# Designing a minibinder for a virion structural protein of Salacisavirus pssm2

The target was this virion structural protein from Salacisavirus pssm2: MQAVFTTNITIYTGTDFAQTFVLEDTQSNSVMNLNDYTGCAQLKRFESSTKTADFAISFASDRNTGRLSIEMLESVTSTLKPGKYFYDLLLNSPNGTTTRVVEGVALVKKSVTRL

The starting minibinder was: NNPSGIRVWVEPPYLAREGGKLVERPILIGYEPEGDTLTVYIRRGRRLLARLEFPRDELDLAQAVAEAVAREFMQ

A model of the two together, with the target as the first chain:
Amino acid sequence: MQAVFTTNITIYTGTDFAQTFVLEDTQSNSVMNLNDYTGCAQLKRFESSTKTADFAISFASDRNTGRLSIEMLESVTSTLKPGKYFYDLLLNSPNGTTTRVVEGVALVKKSVTRL
Amino acid sequence: NNPSGIRVWVEPPYLAREGGKLVERPILIGYEPEGDTLTVYIRRGRRLLARLEFPRDELDLAQAVAEAVAREFMQ
Repeated sequence: MQAVFTTNITIYTGTDFAQTFVLEDTQSNSVMNLNDYTGCAQLKRFESSTKTADFAISFASDRNTGRLSIEMLESVTSTLKPGKYFYDLLLNSPNGTTTRVVEGVALVKKSVTRL
Repeated sequence: NNPSGIRVWVEPPYLAREGGKLVERPILIGYEPEGDTLTVYIRRGRRLLARLEFPRDELDLAQAVAEAVAREFMQ
């Protein structure tokens, strides 16, 4: 089993969500160059359930900063039922390696303000 | 002891204060499981701001405390 980084997130329905991660190479202790990387992140009610939603993957314009974000527009978060979900982030290298770099619980909460 | 060769840091959006040029480096939070302990690192650039330890199975507590501590460095 691969070790993964675990962190929990909170999504408020009806709002835009974004979470930024900074990735480093443990051998060099420097930020990763993410040129030609792609990523995929999904939200599910249970680990084995069908997907509830996709996150959009956004990389910093300077791929040498090691920064990427998972994002979800309010138009999508508005459709979510409040509750506990699971998420992960897969990262695809240009040489074909896929790594599950982040996982965790996503707690979806209803916003107090209604628009 | 990260077999993926990748280390991940979280940049909490409410702690990334400034829109201006890169005058300050963002505060980053890392969570490292080590045996029965979950160690939290809070840094800015190369500077380690805090190192906290929690039981391995208390990620929610660790995150809540880490975010509160990091917030003190944002003032």

All structures and outcomes here were computed, and none has been tested experimentally.

## The first strand and its neighbors

Round 1 tried R7N+V8F+Y31V. The binder's R7 made backbone and salt-bridge contacts with the target's E24 and also reached T26 and N29. V8 lay against target F5, F21 and L23, and Y31 against F5. Predicted affinity decreased sharply, and no reliable complex emerged. Lost charge pairing or crowding by phenylalanine could have been responsible.

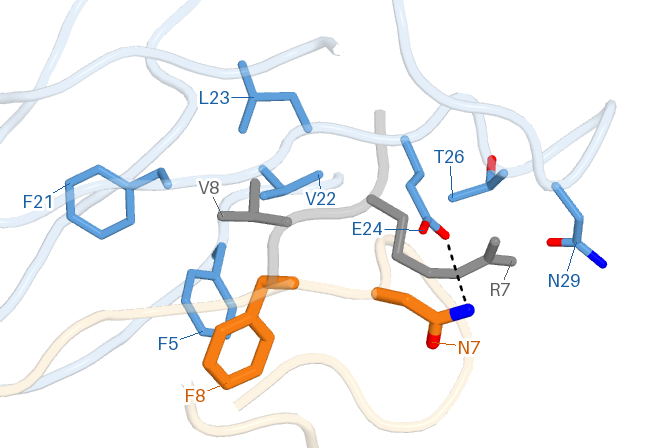
V8F and R7N near target F5, F21, L23 and E24, with old side chains gray, new ones orange and target residues blue. In every panel, a dashed line is a polar contact in that particular model; some don't hold up in repeat predictions, and the text doesn't count them.

Round 2, R7I+V8N+R43N, changed the same strand positions along with binder R43, which also formed a salt bridge to target E24. It badly underperformed the start in silico, again without a trustworthy placement. Removing both arginines and putting an amide into a hydrophobic patch were plausible costs.

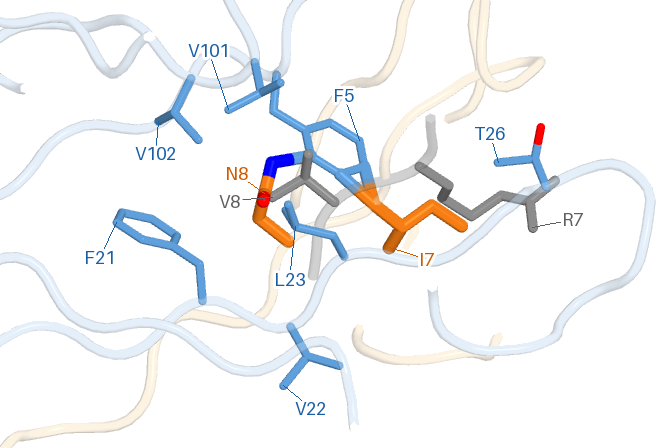
V8N and R7I beside target F5, F21, L23 and T26.

## The helix and the strands beside it

Round 3 tested E11S+G30Q+L59F. Binder E11 bonded through its backbone to target Q19 and T20 and paired with R67, G30 had no lasting contact, and L59 touched target T6. The combination was expected to reduce affinity. S11 kept the backbone bonds but lost the salt bridge, while Q30 reached target F5 and F59 spread over T6, T7 and N8. Binder V10 and Q63 both lost packing against T7, so perhaps the new ring disturbed its neighbors.

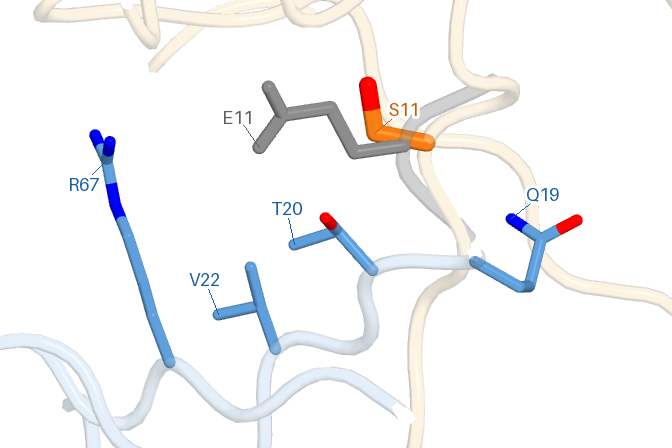
E11S with target Q19, T20, V22 and R67.

In round 4, G30R+D60F replaced that same glycine and a helix aspartate that hydrogen-bonded to target N8. Predicted affinity increased, and this became the working design. R30 lay against target F5, F60 covered N8, V105 and L107, and binder L59 extended to T7 and N8. The added nonpolar contact may have helped, though neither substitution was tested alone.

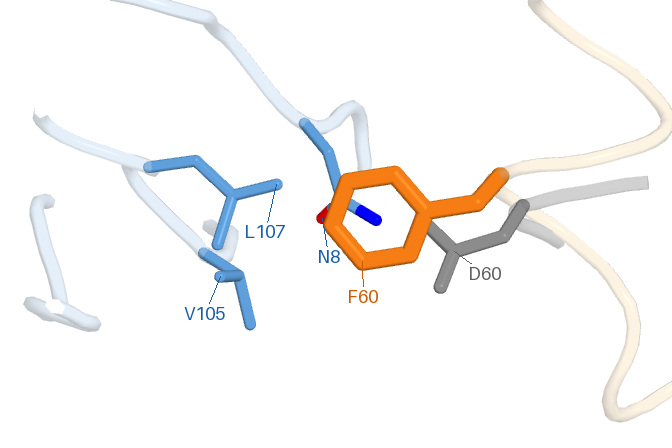
D60F with target N8, V105 and L107.

Round 5 introduced I6Y+E11Q+Q63A. Binder I6 sat against target L23, M32 and T99, E11 paired with R67, and Q63 hydrogen-bonded to T7 and the N8 backbone. The variant was expected to reduce affinity greatly. Y6 traded L23 for V101, Q11 kept a hydrogen bond to R67 without the charge pairing, and A63 lost hold of the target. Losing the helix's polar anchor was one likely cost.

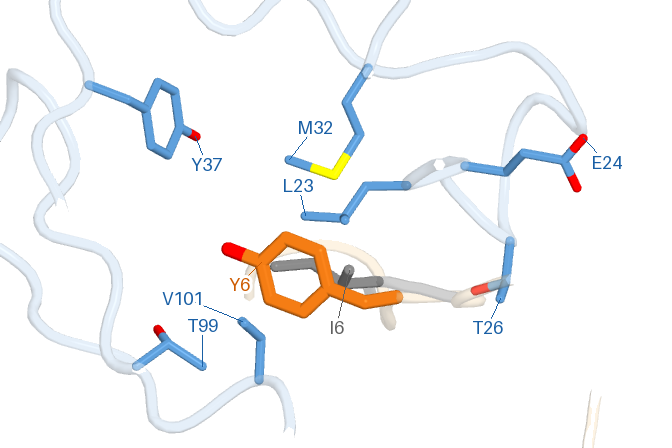
I6Y among target L23, M32, T99 and V101.

## Along the target's strand from Q19 to E24

Round 6 was W9I+P13F+P26W. Binder W9 paired with the backbone of target V22 and both touched and hydrogen-bonded to E24. P13 only grazed target A18 and Q19, as P26 did R67. Predicted affinity fell steeply, and the binder could not be placed with confidence. Isoleucine lacks the indole's hydrogen-bond donor, and replacing the prolines may also have unsettled the fold.

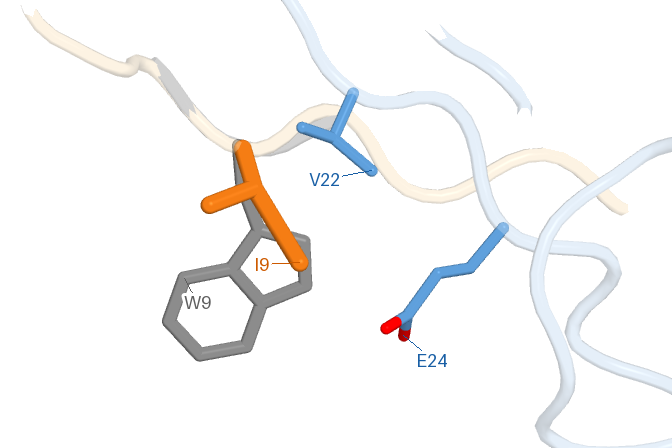
W9I beside target V22 and E24.

Round 7 combined S4P+I6L+R7L. Binder S4 brushed target V4 and T99, I6 met L23, M32 and T99, and R7 engaged E24, T26 and N29. This underperformed the working design by a wide margin in silico. P4 made no lasting contact, and L6 shifted to L23 and V101. L7 kept the backbone pairing and the T26 contact but lost the salt bridge and the N29 bond, suggesting that arginine's polar tip mattered.

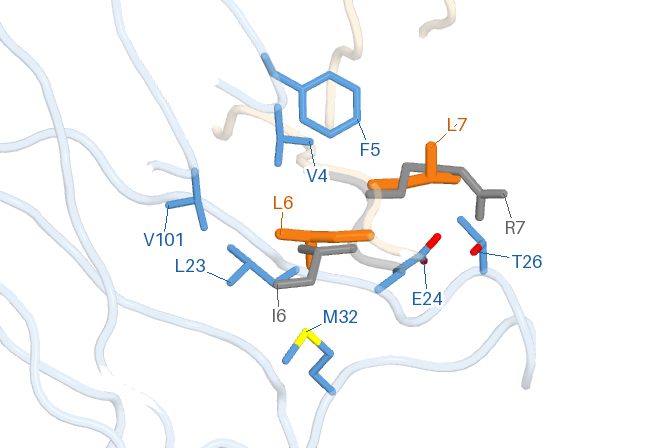
I6L and R7L with target L23, E24, T26, M32 and V101.

Round 8 tried R7H+V8D+L59E, changing the binder's partner for target E24, the valine against F5, F21 and L23, and the leucine over T6, T7 and N8. A large decrease in predicted affinity followed, with no dependable binding mode. Burying carboxylates where hydrophobic side chains had been was probably costly.

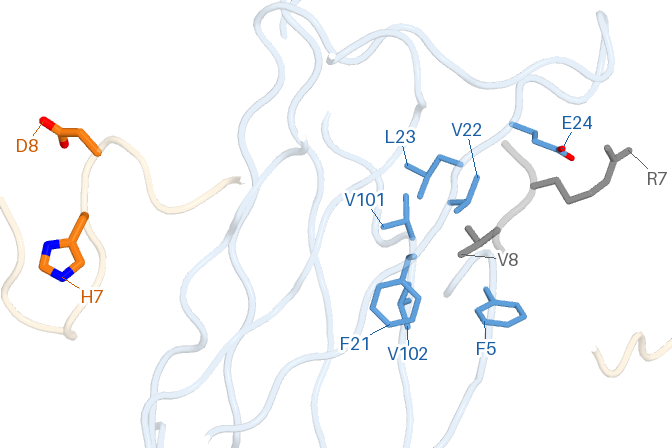
R7H and V8D, laid onto the earlier design's pose, near target F5, F21, L23 and E24.

Round 9, L28F+R43K, altered the binder's leucine on target V22 and an arginine paired with E24. It was expected to reduce affinity substantially. Yet F28 still touched V22 and K43 still formed the salt bridge, with only binder E11's packing on target T20 lost. The contacts did not explain a drop this large.

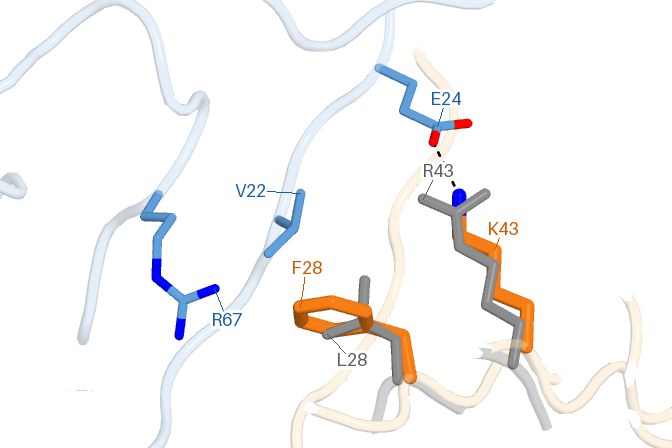
L28F and R43K with target V22, E24 and R67.

Round 10 made V10I+P12I+E72R. Binder V10 touched target F5, Q19 and F21, whereas P12 and E72 had no regular target contact. The variant outperformed the working design in silico and replaced it. I10 met F5, T7 and F21, and binder E11 gained target V22, while I12 and R72 stayed off the target. Removing a proline may have regularized the strand, but the credit could not be assigned.

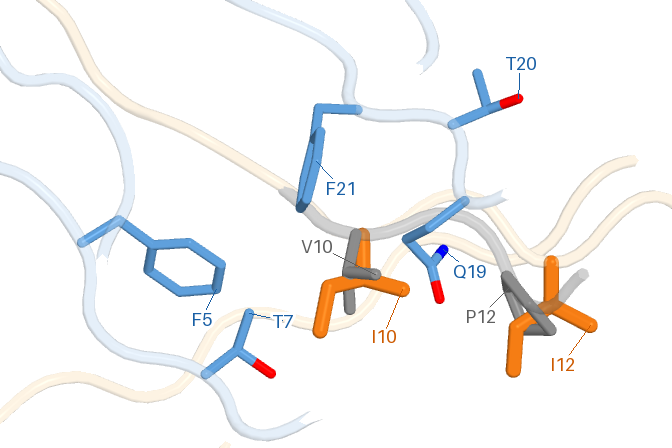
V10I and P12I near target F5, T7, Q19 and F21.

## The edges of the interface

Round 11 tested I6A+F60W, at binder residues lying respectively on target L23, M32 and T99 and on N8, V105 and L107. Predicted affinity was essentially unchanged, so the working design stayed. A6 barely reached the target, and W60 covered the same residues as phenylalanine. Either both sites were tolerant or the effects cancelled.

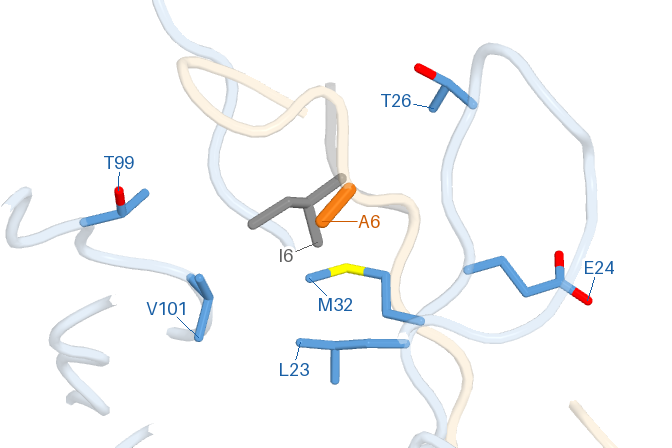
I6A with target L23, M32 and T99.

Round 12, E58D+F60D+R71E, removed the binder's ring from target N8, V105 and L107 and changed two residues with no persistent contact. It performed about equally in silico and was not kept. D60 regained its hydrogen bond to N8, binder L59 lost N8, and D58 and E71 stayed clear. The ring therefore looked less important than round 4 had suggested.

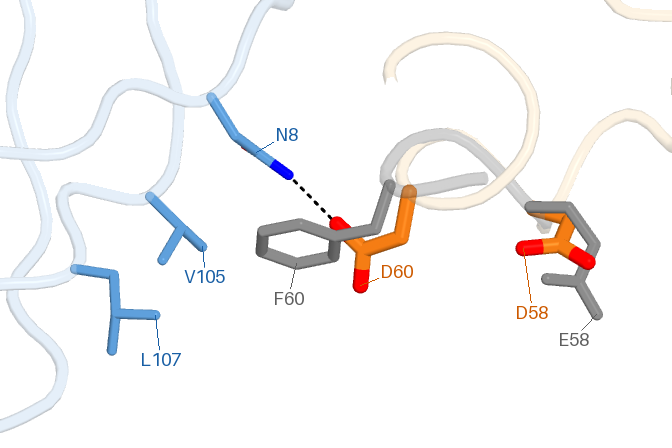
F60D and E58D near target N8, V105 and L107.

## Around target F5, T7 and F21

Round 13 brought S4W+I10H+E11V. Binder S4 had grazed target V4 and T99, I10 touched F5, T7 and F21, and E11 lay on T20 and V22 while pairing with R67. Predicted affinity held level, and the working design remained. W4 settled on target A3, V4 and T99, and H10 hydrogen-bonded to T7 and Q19. V11 lost the salt bridge but kept backbone pairing and added F21, so new contacts may have offset the loss.

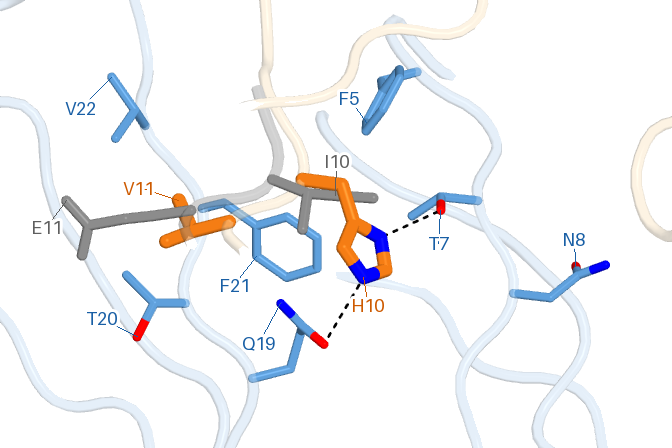
I10H and E11V with target T7, Q19, T20 and F21.

In round 14, I10V+R30N+F60D changed the binder's isoleucine on target F5, T7 and F21, its arginine on F5, and its ring on N8, V105 and L107. No appreciable change in affinity was predicted, and nothing was carried forward. V10 exchanged T7 for Q19, N30 only skimmed F5, and D60 bonded to N8. None of the three larger side chains seemed essential in this background.

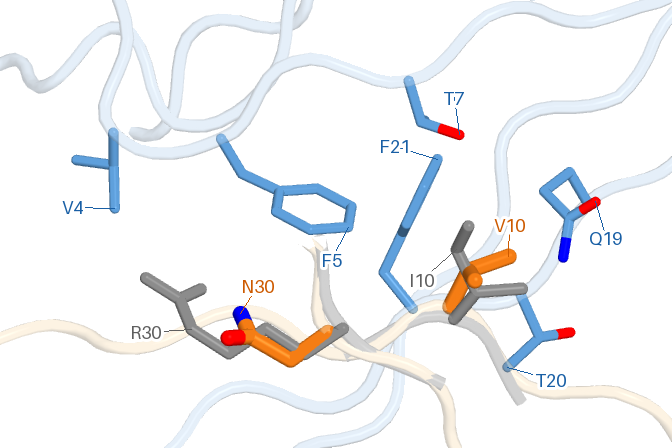
I10V and R30N near target F5, T7, Q19 and F21.

Round 15 tried I10T+P26H+R71E, altering that same isoleucine and two binder residues without steady contacts. This was expected to enhance affinity and became the working design. T10 only lightly touched target F5, T7 and Q19 through F21, H26 grazed R67, and E71 stayed away. The contacts offered no clear explanation, although threonine's branched shape suits a strand.

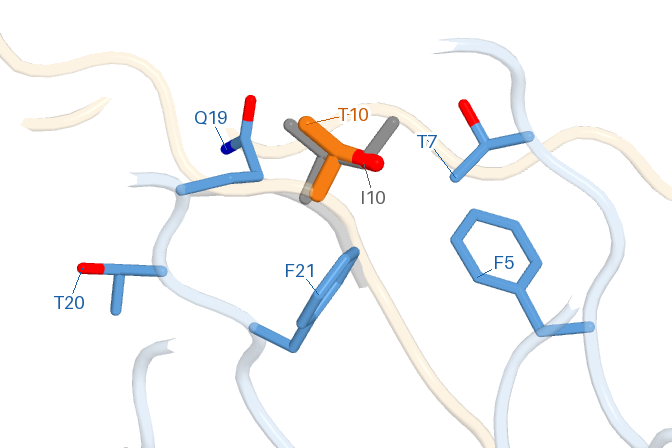
I10T with target F5, T7, Q19, T20 and F21.

## The face from target F5 to E24

Round 16 was R7H+E11D+R30L. Binder R7 and E11 formed salt bridges to target E24 and R67 respectively, and R30 rested on F5. Predicted affinity decreased markedly. H7 touched F5 and T26 but lost the salt bridge and the N29 bond, whereas D11 kept its pairing with R67. Both L30 and binder Y31 left F5. As in round 7, backbone pairing at position 7 apparently did not suffice.

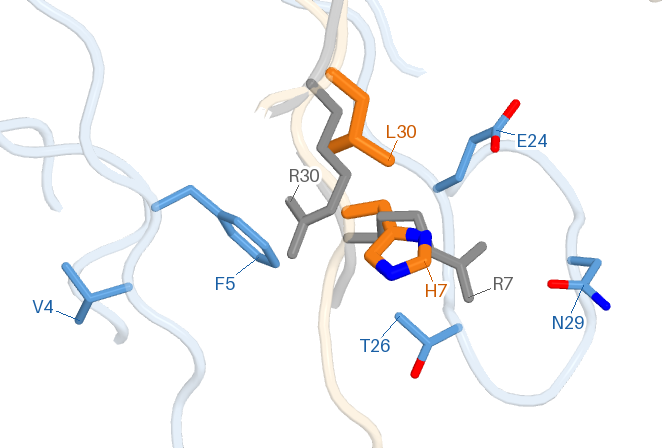
R7H and R30L with target F5, E24, T26 and N29.

Round 17, R7H+W9M+Q63L, changed binder R7 and W9, both gripping target E24, and Q63, bonded to T7 and N8. It greatly underperformed in silico. H7 and M9 kept their backbone bonds, and L63 lay on target T6 and T7, but all three lost their side-chain polar bonds. Packing probably could not replace them.

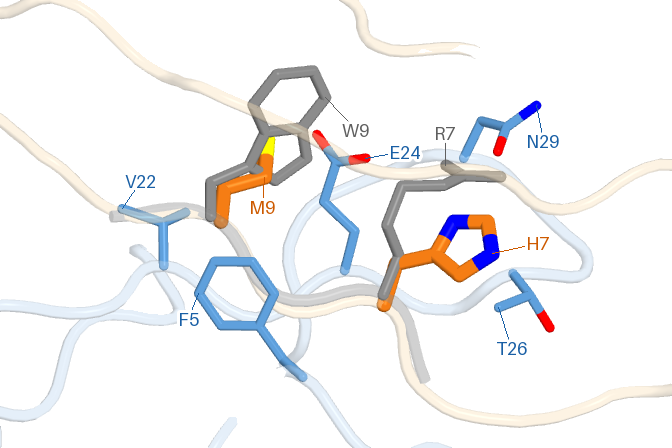
R7H and W9M with target V22, E24, T26 and N29.

Round 18 tested T10I+R30Y+L52M. Binder T10 lightly touched the area around target F5 and F21, R30 lay on F5, and L52 had no stable contact. Predicted affinity decreased, so the working design stood. I10 again packed against F5, T7 and F21, Y30 retained F5, and M52 stayed off the target, while binder L28 lost V22. That loss may have contributed, and closer contact at position 10 did not ensure a gain.

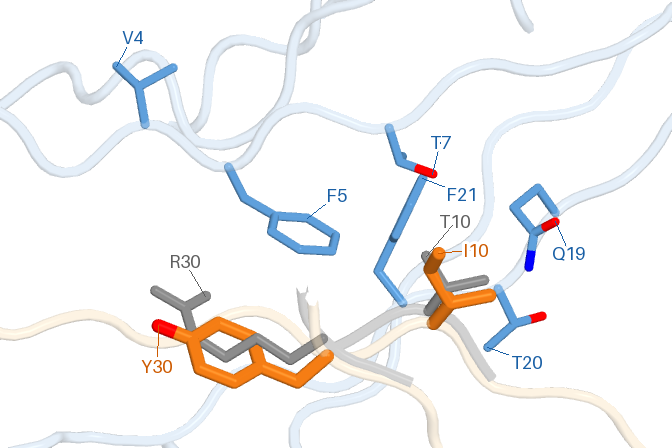
T10I and R30Y near target F5, T7 and F21.

## What the target wants from a binder

The best design came from round 15 and carried V10T+P12I+P26H+G30R+D60F+R71E+E72R. It far outperformed the start in silico, with a confidently modelled interface: NNPSGIRVWTEIPYLAREGGKLVERHILIRYEPEGDTLTVYIRRGRRLLARLEFPRDELFLAQAVAEAVAERFMQ

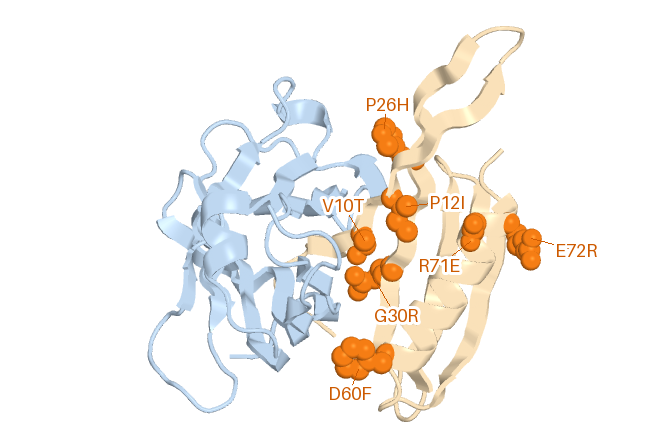
The final complex, with the target pale blue, the binder pale orange and side chains that differ from the start as orange spheres.

The predictions favor a binder strand whose backbone, at positions 5, 7, 9 and 11, pairs with the target from Q19 to T26. They favor R7, W9 and R43 around target E24, a compact hydrophobic V8 against F5, F21 and L23, and L28 on V22. On the helix, they favor L59 and the hydrogen-bonding Q63 along target T6 to N8. Every variant that altered any of these side chains lost predicted affinity, though always alongside other substitutions.

Other binder positions looked more forgiving. Position 10 accepted valine, isoleucine, histidine or threonine, and position 60 an aromatic ring or aspartate. A6 and V11 each appeared in a neutral variant, although the best design kept I6 on its hydrophobic patch and E11 paired with target R67. It also had R30 and Y31 against target F5.

The predictions argue against stripping the polar partners from target E24, putting bulk, polarity or charge at binder position 8, and assuming that more contact, or a conservative swap, is safe.